# A nanobody against a Bradyrhizobium CENP-V/GFA domain-containing protein

The target, a CENP-V/GFA domain-containing protein from Bradyrhizobium: MTRLATCACGQLRVTCQGEPATVALCHCLECQKRTGSTYGVAAFFSRADVEPQGEAREYSRIGGSGSPVVFHFCPNCGSSVYWEPARMPDLVAVAVGAFADPDFPAPFVAVHKQRRHGWVADI

The starting nanobody, numbered sequentially along its chain: QWQLVESGGGLVQAGGSLRLSCTASGFSVSNSPMGWYRQTAGNEREWVAFISIDGLIFYADSVKGRFTISRDNAKNTVYLQMNSLKPEDTAVYYCAARPPSKIRISWGQGTPVTVSS

A model of the two together, with the target as the first chain:
């Protein structure tokens, strides 16, 4: 099964093979800032199953686990499509929203729940 | 293809210092996020130090203040200066890079470091 994630303008694309190893919902404030929403949702794939195409700019910061994350965003439209967590160098995270698929597999886990907005249901 | 070669590991007494080197071929170290990882027997590789393409530098808490990552673009080499070494720092140290064209990580073969008490 092949899944396609794209930025809003379509030029940055990420092809993913097979099923994600896991899907996680993150309430941390940095994921809130990155998405402009109340949480972020990421699908994690083996690096071997991910093929990016198009132009991305990189941004690095310390992630919620205390290790660096390298984010890839579209320089034309600004969408943050995929990122590389240094703690799990064999995995790549892809923004679930970038698949534009309401049937995409649900999060298996939610993390940093202490930062969850009170009106957002717990999962 | 892309290659990383580590050197500089060895046996050192606690409190001592070592400098590890990682020389890249096939890509520029200035165009790749680069990191050092370490691994003890029976455990997963653990992140130690990282330098972004923008030059931002990060350390694991266990080595902060003792280890320094740096790069020399002229030599296409990344260094890990390890000071005030502890027996807990004993591990095989790996250099890692993600060169710009694909998602693949390039790993070195590892350089063993032993810190005796």
């Amino acid at each position: 099964m092949t899944r396609l994630a794209t930025c809003a303008c379509g030029q940055l694309r990420v092809t993913c093979q097979g099923e994600p190893a896991t899907v996680a919902l993150c309430h941390c404030l940095e994921c809130q800032k990155r998405t402009g929403s109340t949480y972020g949702v990421a699908a994690f794939f083996s690096r071997a199953d991910v093929e990016p195409q198009g132009e991305a700019r990189e941004y690095s910061r310390i992630g919620g686990s205390g290790s660096p994350v390298v984010f890839h965003f579209c320089p034309n439209c600004g969408s943050s499509v995929y990122w590389e967590p240094a703690r799990m160098p064999d995995l790549v995270a892809v923004a679930v929203g970038a698949f534009a698929d309401p049937d995409f597999p649900a999060p298996f886990v939610a993390v940093h729940k202490q930062r969850r907005h009170g009106w957002v249901a717990d999962i | 293809q892309w290659q990383l070669v580590e050197s500089g590991g060895g046996l050192v007494q606690a409190g001592g210092s070592l400098r590890l080197s990682c020389t890249a071929s096939g890509f520029s170290v200035s165009n790749s996020p680069m990191g050092w990882y370490r691994q003890t027997a029976g455990n997963e590789r653990e992140w130690v130090a990282f330098i972004s393409i923008d030059g931002l530098i990060f350390y694991a808490d266990s080595v902060k203040g003792r280890f320094t990552i740096s790069r020399d673009n002229a030599k296409n080499t990344v260094y890990l200066q390890m000071n005030s070494l502890k027996p807990e720092d004993t591990a095989v140290y790996y250099c890692a890079a993600r060169p710009p064209s694909k998602i693949r990580i390039s790993w070195g073969q590892g350089t063993p470091v032993t810190v005796s008490s």

All structures and outcomes here were computed predictions, and none was measured in a laboratory.

## The CDRs and nonpolar surfaces

The first variant combined P33H in CDR1 with I105N in CDR3. Binder P33 had grazed target E58 and V70, while I105 had rested against target R47 and P89. According to the prediction, the pair likely diminished binding greatly. No reliable pose emerged. Lost nonpolar packing at 105 was a plausible cause, but the two substitutions were not separated.

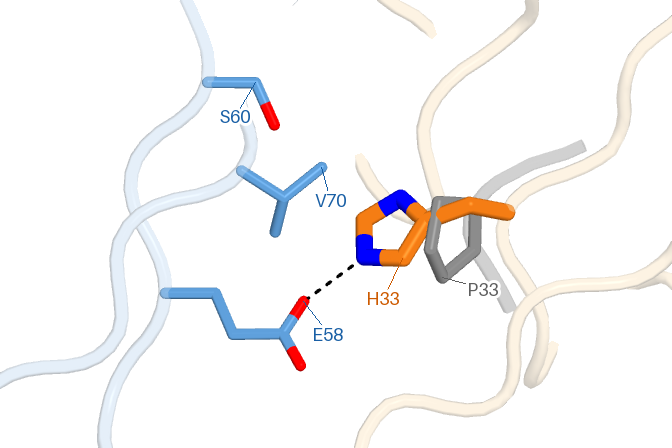
P33H beside target E58, S60 and V70, with the old side chain gray, the new one orange and target residues blue. The close-ups each come from a single predicted structure, whose polar contacts are dashed; a bond that most other predictions lack is treated as absent in the text.

The starting design remained the current lead and next received F50M and I105D. F50, in CDR2, had covered target P68 and V70, and I105 had met target R47 and P89. Predicted binding was sharply reduced, and the binder could not be placed with confidence. Removing an aromatic ring, putting a charge against proline, or both could have been responsible.

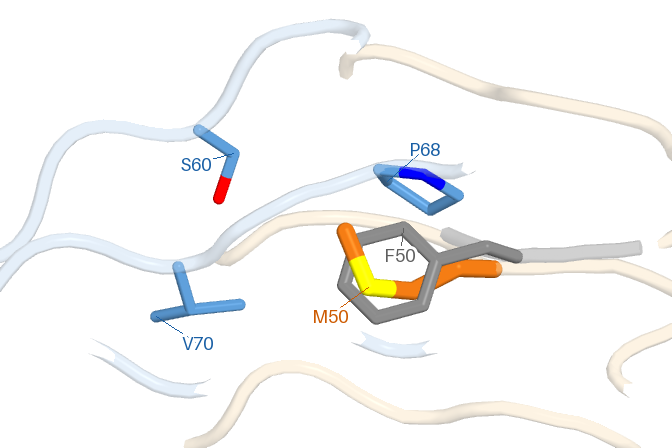
F50M with target S60, P68 and V70.

I53R and K102Q replaced a CDR2 isoleucine that leaned on target E58 and a CDR3 lysine with no regular partner. The variant was expected to show about the same affinity as the current lead. R53 only brushed target E58, so the opposite charges yielded no salt bridge, and Q102 remained free.

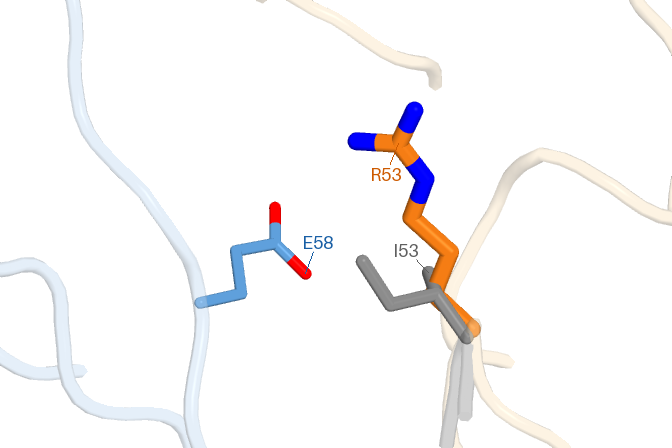
I53R near target E58.

F58M exchanged a CDR2 ring that lay against target R61, I62 and P68 for a flexible thioether chain. The change seemed to hurt modelled binding. With no dependable pose the cause was uncertain, though nonpolar character alone apparently did not suffice here.

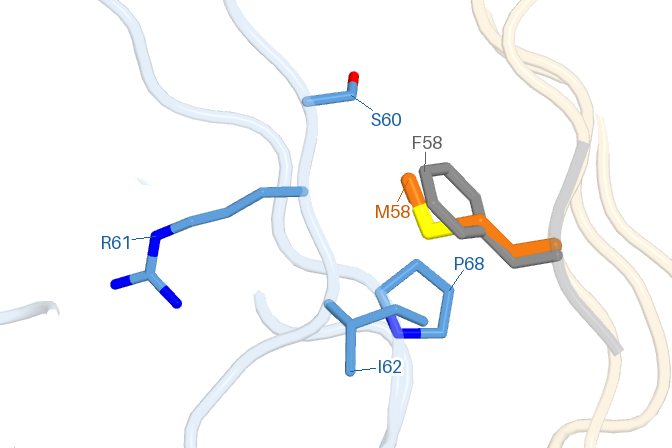
F58M with target S60, R61, I62 and P68.

S28T altered a CDR1 residue with no lasting contact, and the accompanying I53V shortened the side chain against target E58. By the prediction, they likely had no effect on binding. T28 stayed unengaged, V53 scarcely reached target E58, and binder F58 added contact with target S60. Close packing at 53 appeared dispensable.

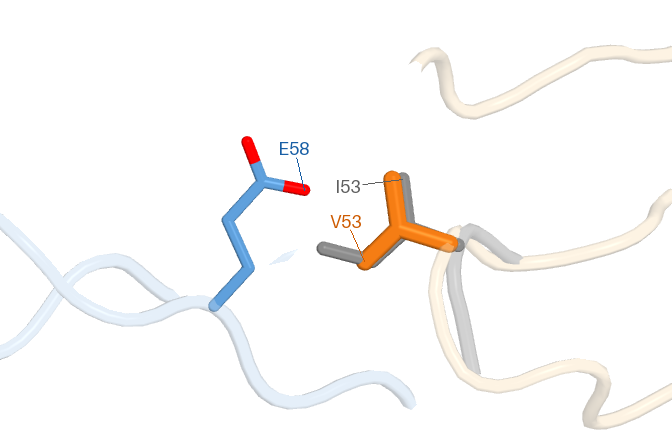
I53V next to target E58.

P33L put leucine in place of the proline that skimmed target E58 and V70. Computed binding was reduced, and no trustworthy pose resulted. Leucine may have had an awkward shape for the available space.

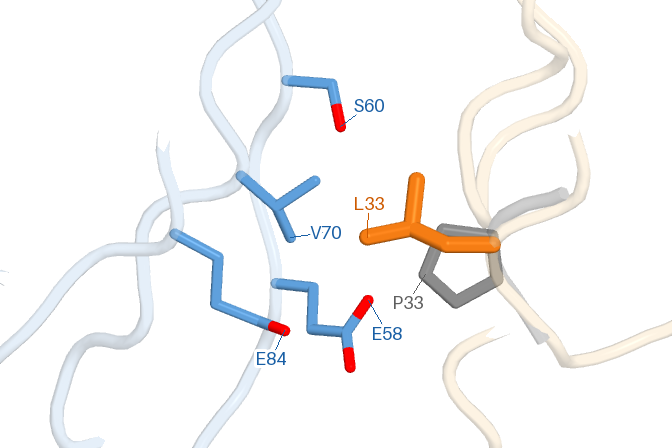
P33L, with the variant laid onto the earlier design's pose, near target E58, S60, V70 and E84.

## CDR3 and neighbouring CDR1

K102T placed a short, neutral side chain in CDR3, where lysine had made no persistent contact. The binder was predicted to show a large gain in affinity, and it became the current lead. T102 had no steady partner either, so contacts did not explain the result. An effect of the β-branched threonine on loop conformation was one possibility.

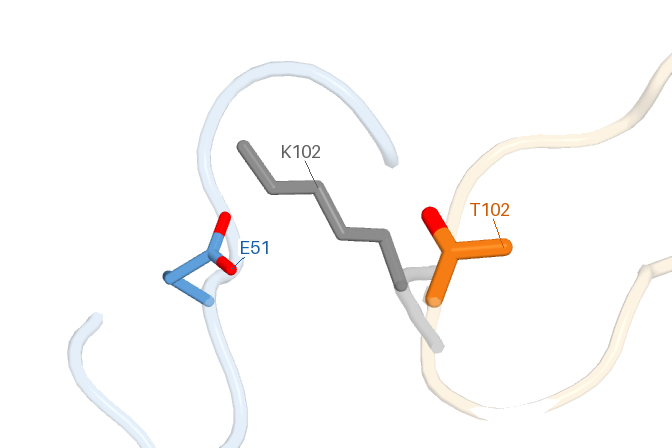
K102T and target E51.

R98A truncated a CDR3 arginine that formed salt bridges with target E58 and E84, lay against the latter, and sat near the like charge of target R47. The substitution seemed to hurt predicted binding severely. No convincing pose remained, suggesting that the two salt bridges outweighed any repulsion.

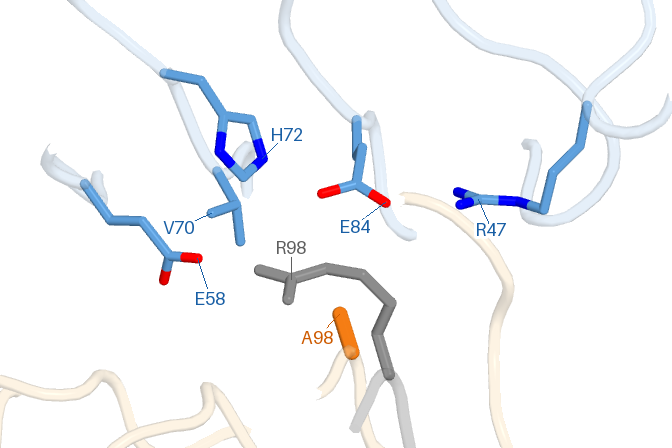
R98A among target R47, E58, V70, H72 and E84.

N31L introduced a nonpolar side chain at a CDR1 position without stable target contact. From the calculation, it likely left binding unchanged. L31 also found no partner, presumably because it lay too far from the target.

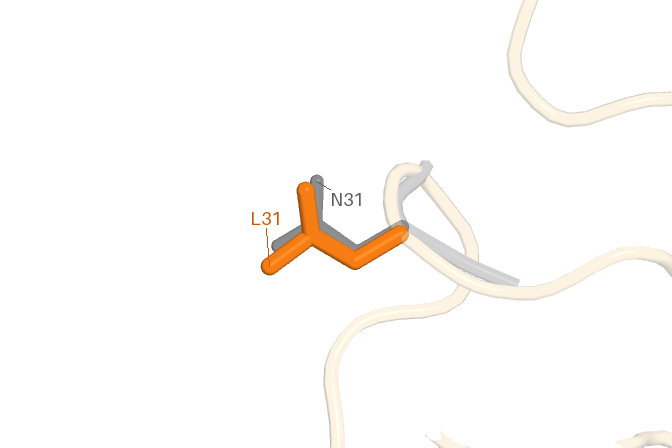
N31L, with no target residue close enough to be drawn.

I103D changed a CDR3 residue that nestled among target R47, P52, Y82, E84 and V92 and hydrogen-bonded through its backbone to R47. Modelled binding was reduced. The nanobody adopted a different pose, in which D103 merely grazed target A106. Aspartate was probably ill suited to a partly nonpolar site that already held a carboxylate.

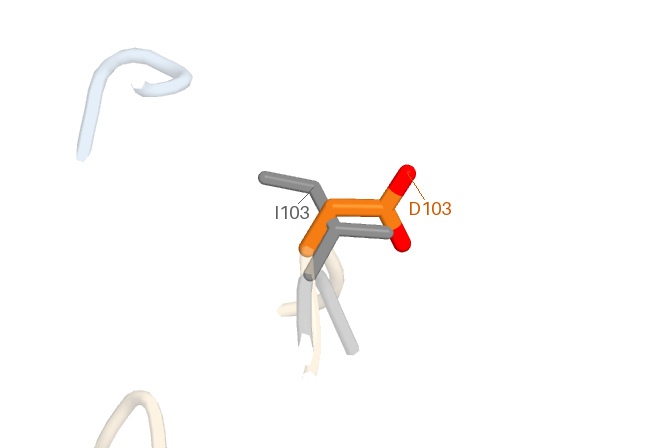
I103D, with the old binder laid onto the variant's pose and no target residue near enough to be drawn.

R98N substituted a short, neutral amide for the arginine bridging target E58 and E84. The expected result was a large loss in affinity relative to the current lead. As with alanine, the binder had no reliable placement. Polarity apparently could not replace arginine's reach and charge.

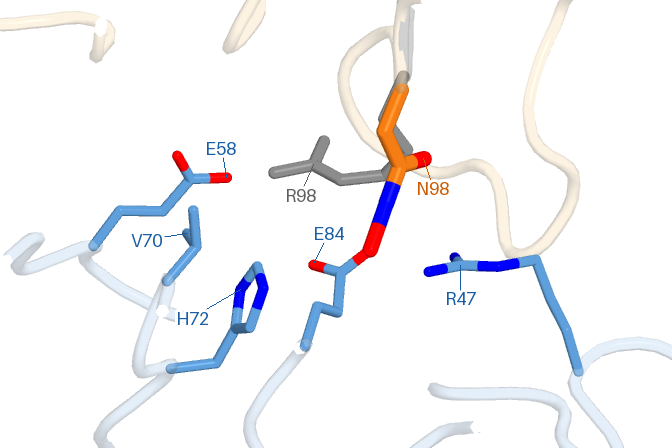
R98N with target R47, E58, V70, H72 and E84.

## CDR2 and target S60

S52N enlarged a CDR2 serine that had only just reached target S60. The change seemed to do nothing for predicted binding. N52 both pressed against S60 and hydrogen-bonded to it, but that bond may only have repaid the cost of stripping water from the two polar groups.

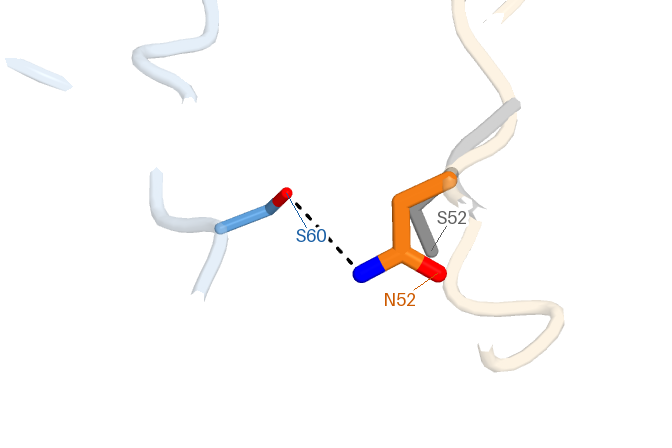
S52N beside target S60.

F50Y added a hydroxyl to the ring covering target P68 and V70. According to the prediction, it likely diminished binding. Y50 kept both contacts and gained a hydrogen bond to target S60, so the contacts gave no clear explanation. Partly burying the hydroxyl may have cost more than the bond returned.

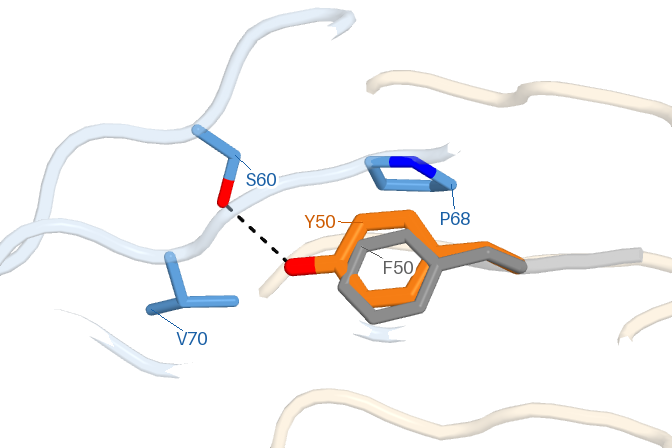
F50Y with target S60, P68 and V70.

## The loops around target E58, V70 and E84

N31L was then paired with P99G in CDR3. Neither original residue had held a steady contact. Computed binding was reduced. Neither replacement engaged the target, and binder R98 no longer lay close to target R47. Because N31L alone had been neutral, glycine was the likelier cause, perhaps by loosening the backbone next to R98.

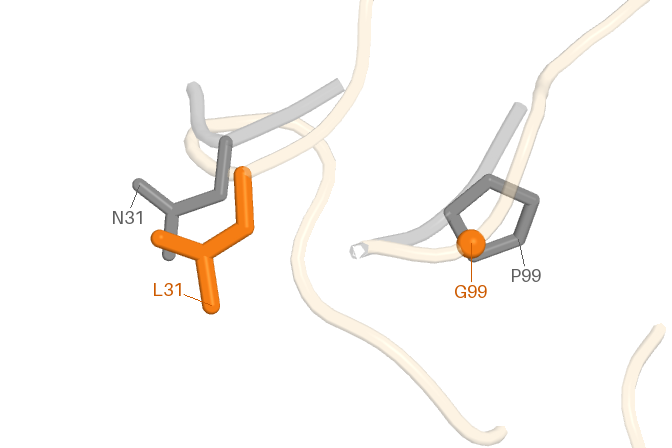
N31L and P99G, with no target residue close enough to be drawn.

P33I replaced the proline at the fringe of target E58 and V70. The binder was expected to show parity in affinity with the current lead. I33 settled against V70, and binder F50 gained contact with target A86. Isoleucine's branching seemed easier to accommodate than leucine's, although the added packing brought no evident benefit.

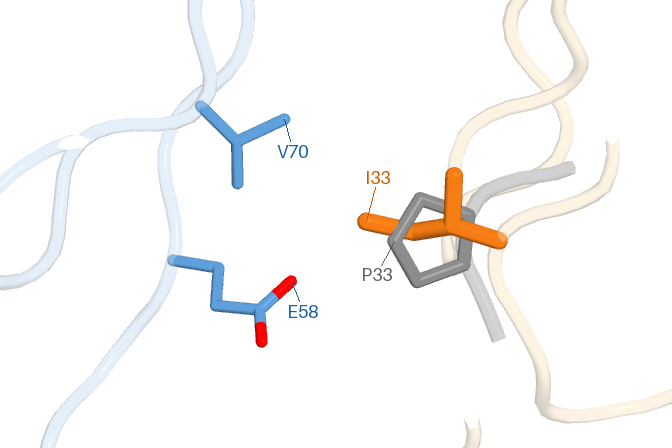
P33I near target E58 and V70.

I53S and R98Y changed both the isoleucine resting on target E58 and the arginine paired with target E58 and E84. Together they seemed to hurt modelled binding greatly. S53 hydrogen-bonded to E58 and Y98 lay against E84, but both salt bridges were gone. The earlier substitutions at 98 pointed to that loss as the cause, without excluding a contribution from I53S.

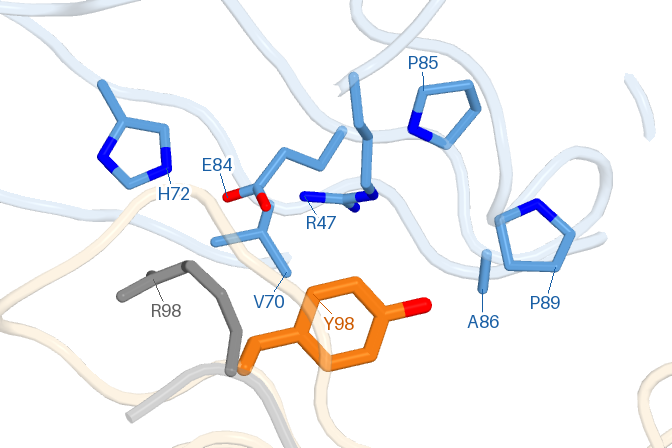
R98Y among target R47, V70, H72, E84, P85, A86 and P89.

P33Q and P100R replaced two prolines, the first lightly touching target E58 and V70, the second without a consistent contact. By the prediction, the pair likely enhanced binding, and it joined K102T in the current lead. Q33 hydrogen-bonded to target E84, while R100 had no regular partner. Binder F58 gained contact with target S60 and binder R104 with target A48, whereas I53 left target E58. An amide donor suits a carboxylate, but neither substitution was tried alone, so the credit could not be assigned.

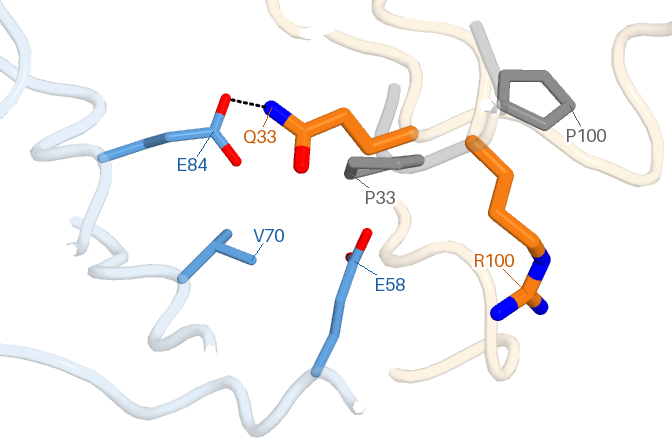
P33Q and P100R with target E58, V70 and E84.

## CDR2 and target I62

F58E put a carboxylate in place of the binder ring spanning target S60, R61, I62 and P68. Predicted binding was improved, and the variant became the current lead. The new glutamate packed only against target I62. Elsewhere, binder F50 met target A86, binder S52 hydrogen-bonded to target S60, and binder I53 returned to target E58. CDR2 may have settled more favorably as a whole. Attraction to nearby target R61 might also have distinguished glutamate from methionine, although no salt bridge appeared.

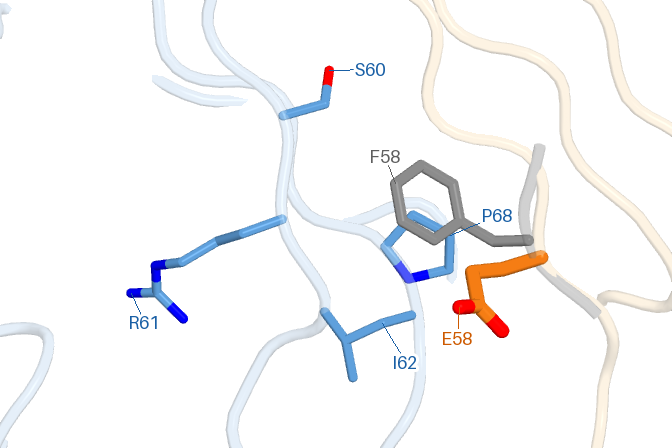
F58E with target S60, R61, I62 and P68.

## The whole interface

The best design overall carried P33Q, F58E, P100R and K102T. It had a confidently modelled interface and was predicted to bind far better than the starting nanobody.

Its sequence: QWQLVESGGGLVQAGGSLRLSCTASGFSVSNSQMGWYRQTAGNEREWVAFISIDGLIEYADSVKGRFTISRDNAKNTVYLQMNSLKPEDTAVYYCAARPRSTIRISWGQGTPVTVSS

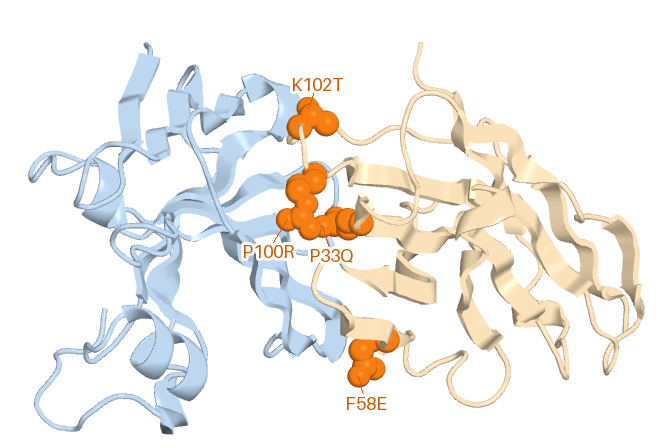
The final complex, with the target pale blue, the binder pale orange and side chains that differ from the start as orange spheres.

The predictions favored arginine at binder position 98, bridging target E58 and E84, and nonpolar side chains at two other sites: I103 against target P52, Y82 and V92, and F50 over target P68 and V70. I105 on target R47 and P89 probably belonged with them, though it was only changed alongside other residues. Several contacts were never varied. Framework Y37, W47 and W107 covered the surfaces around target P68 and P89, binder D54 and L56 lined the strand bearing target S60, and binder R104 formed a salt bridge with target E51.

Around that core, the predictions favored threonine at 102, glutamate at 58, and glutamine at 33 together with arginine at 100, while tolerating some variation at 28, 31, 52 and 53. They disfavored replacing R98, as well as aspartate at 103, tyrosine at 50, methionine at 58, leucine at 33 and probably glycine at 99. An extra hydrogen bond did not by itself improve predicted affinity, and the largest computed gain came at a CDR3 position with no steady hold on the target.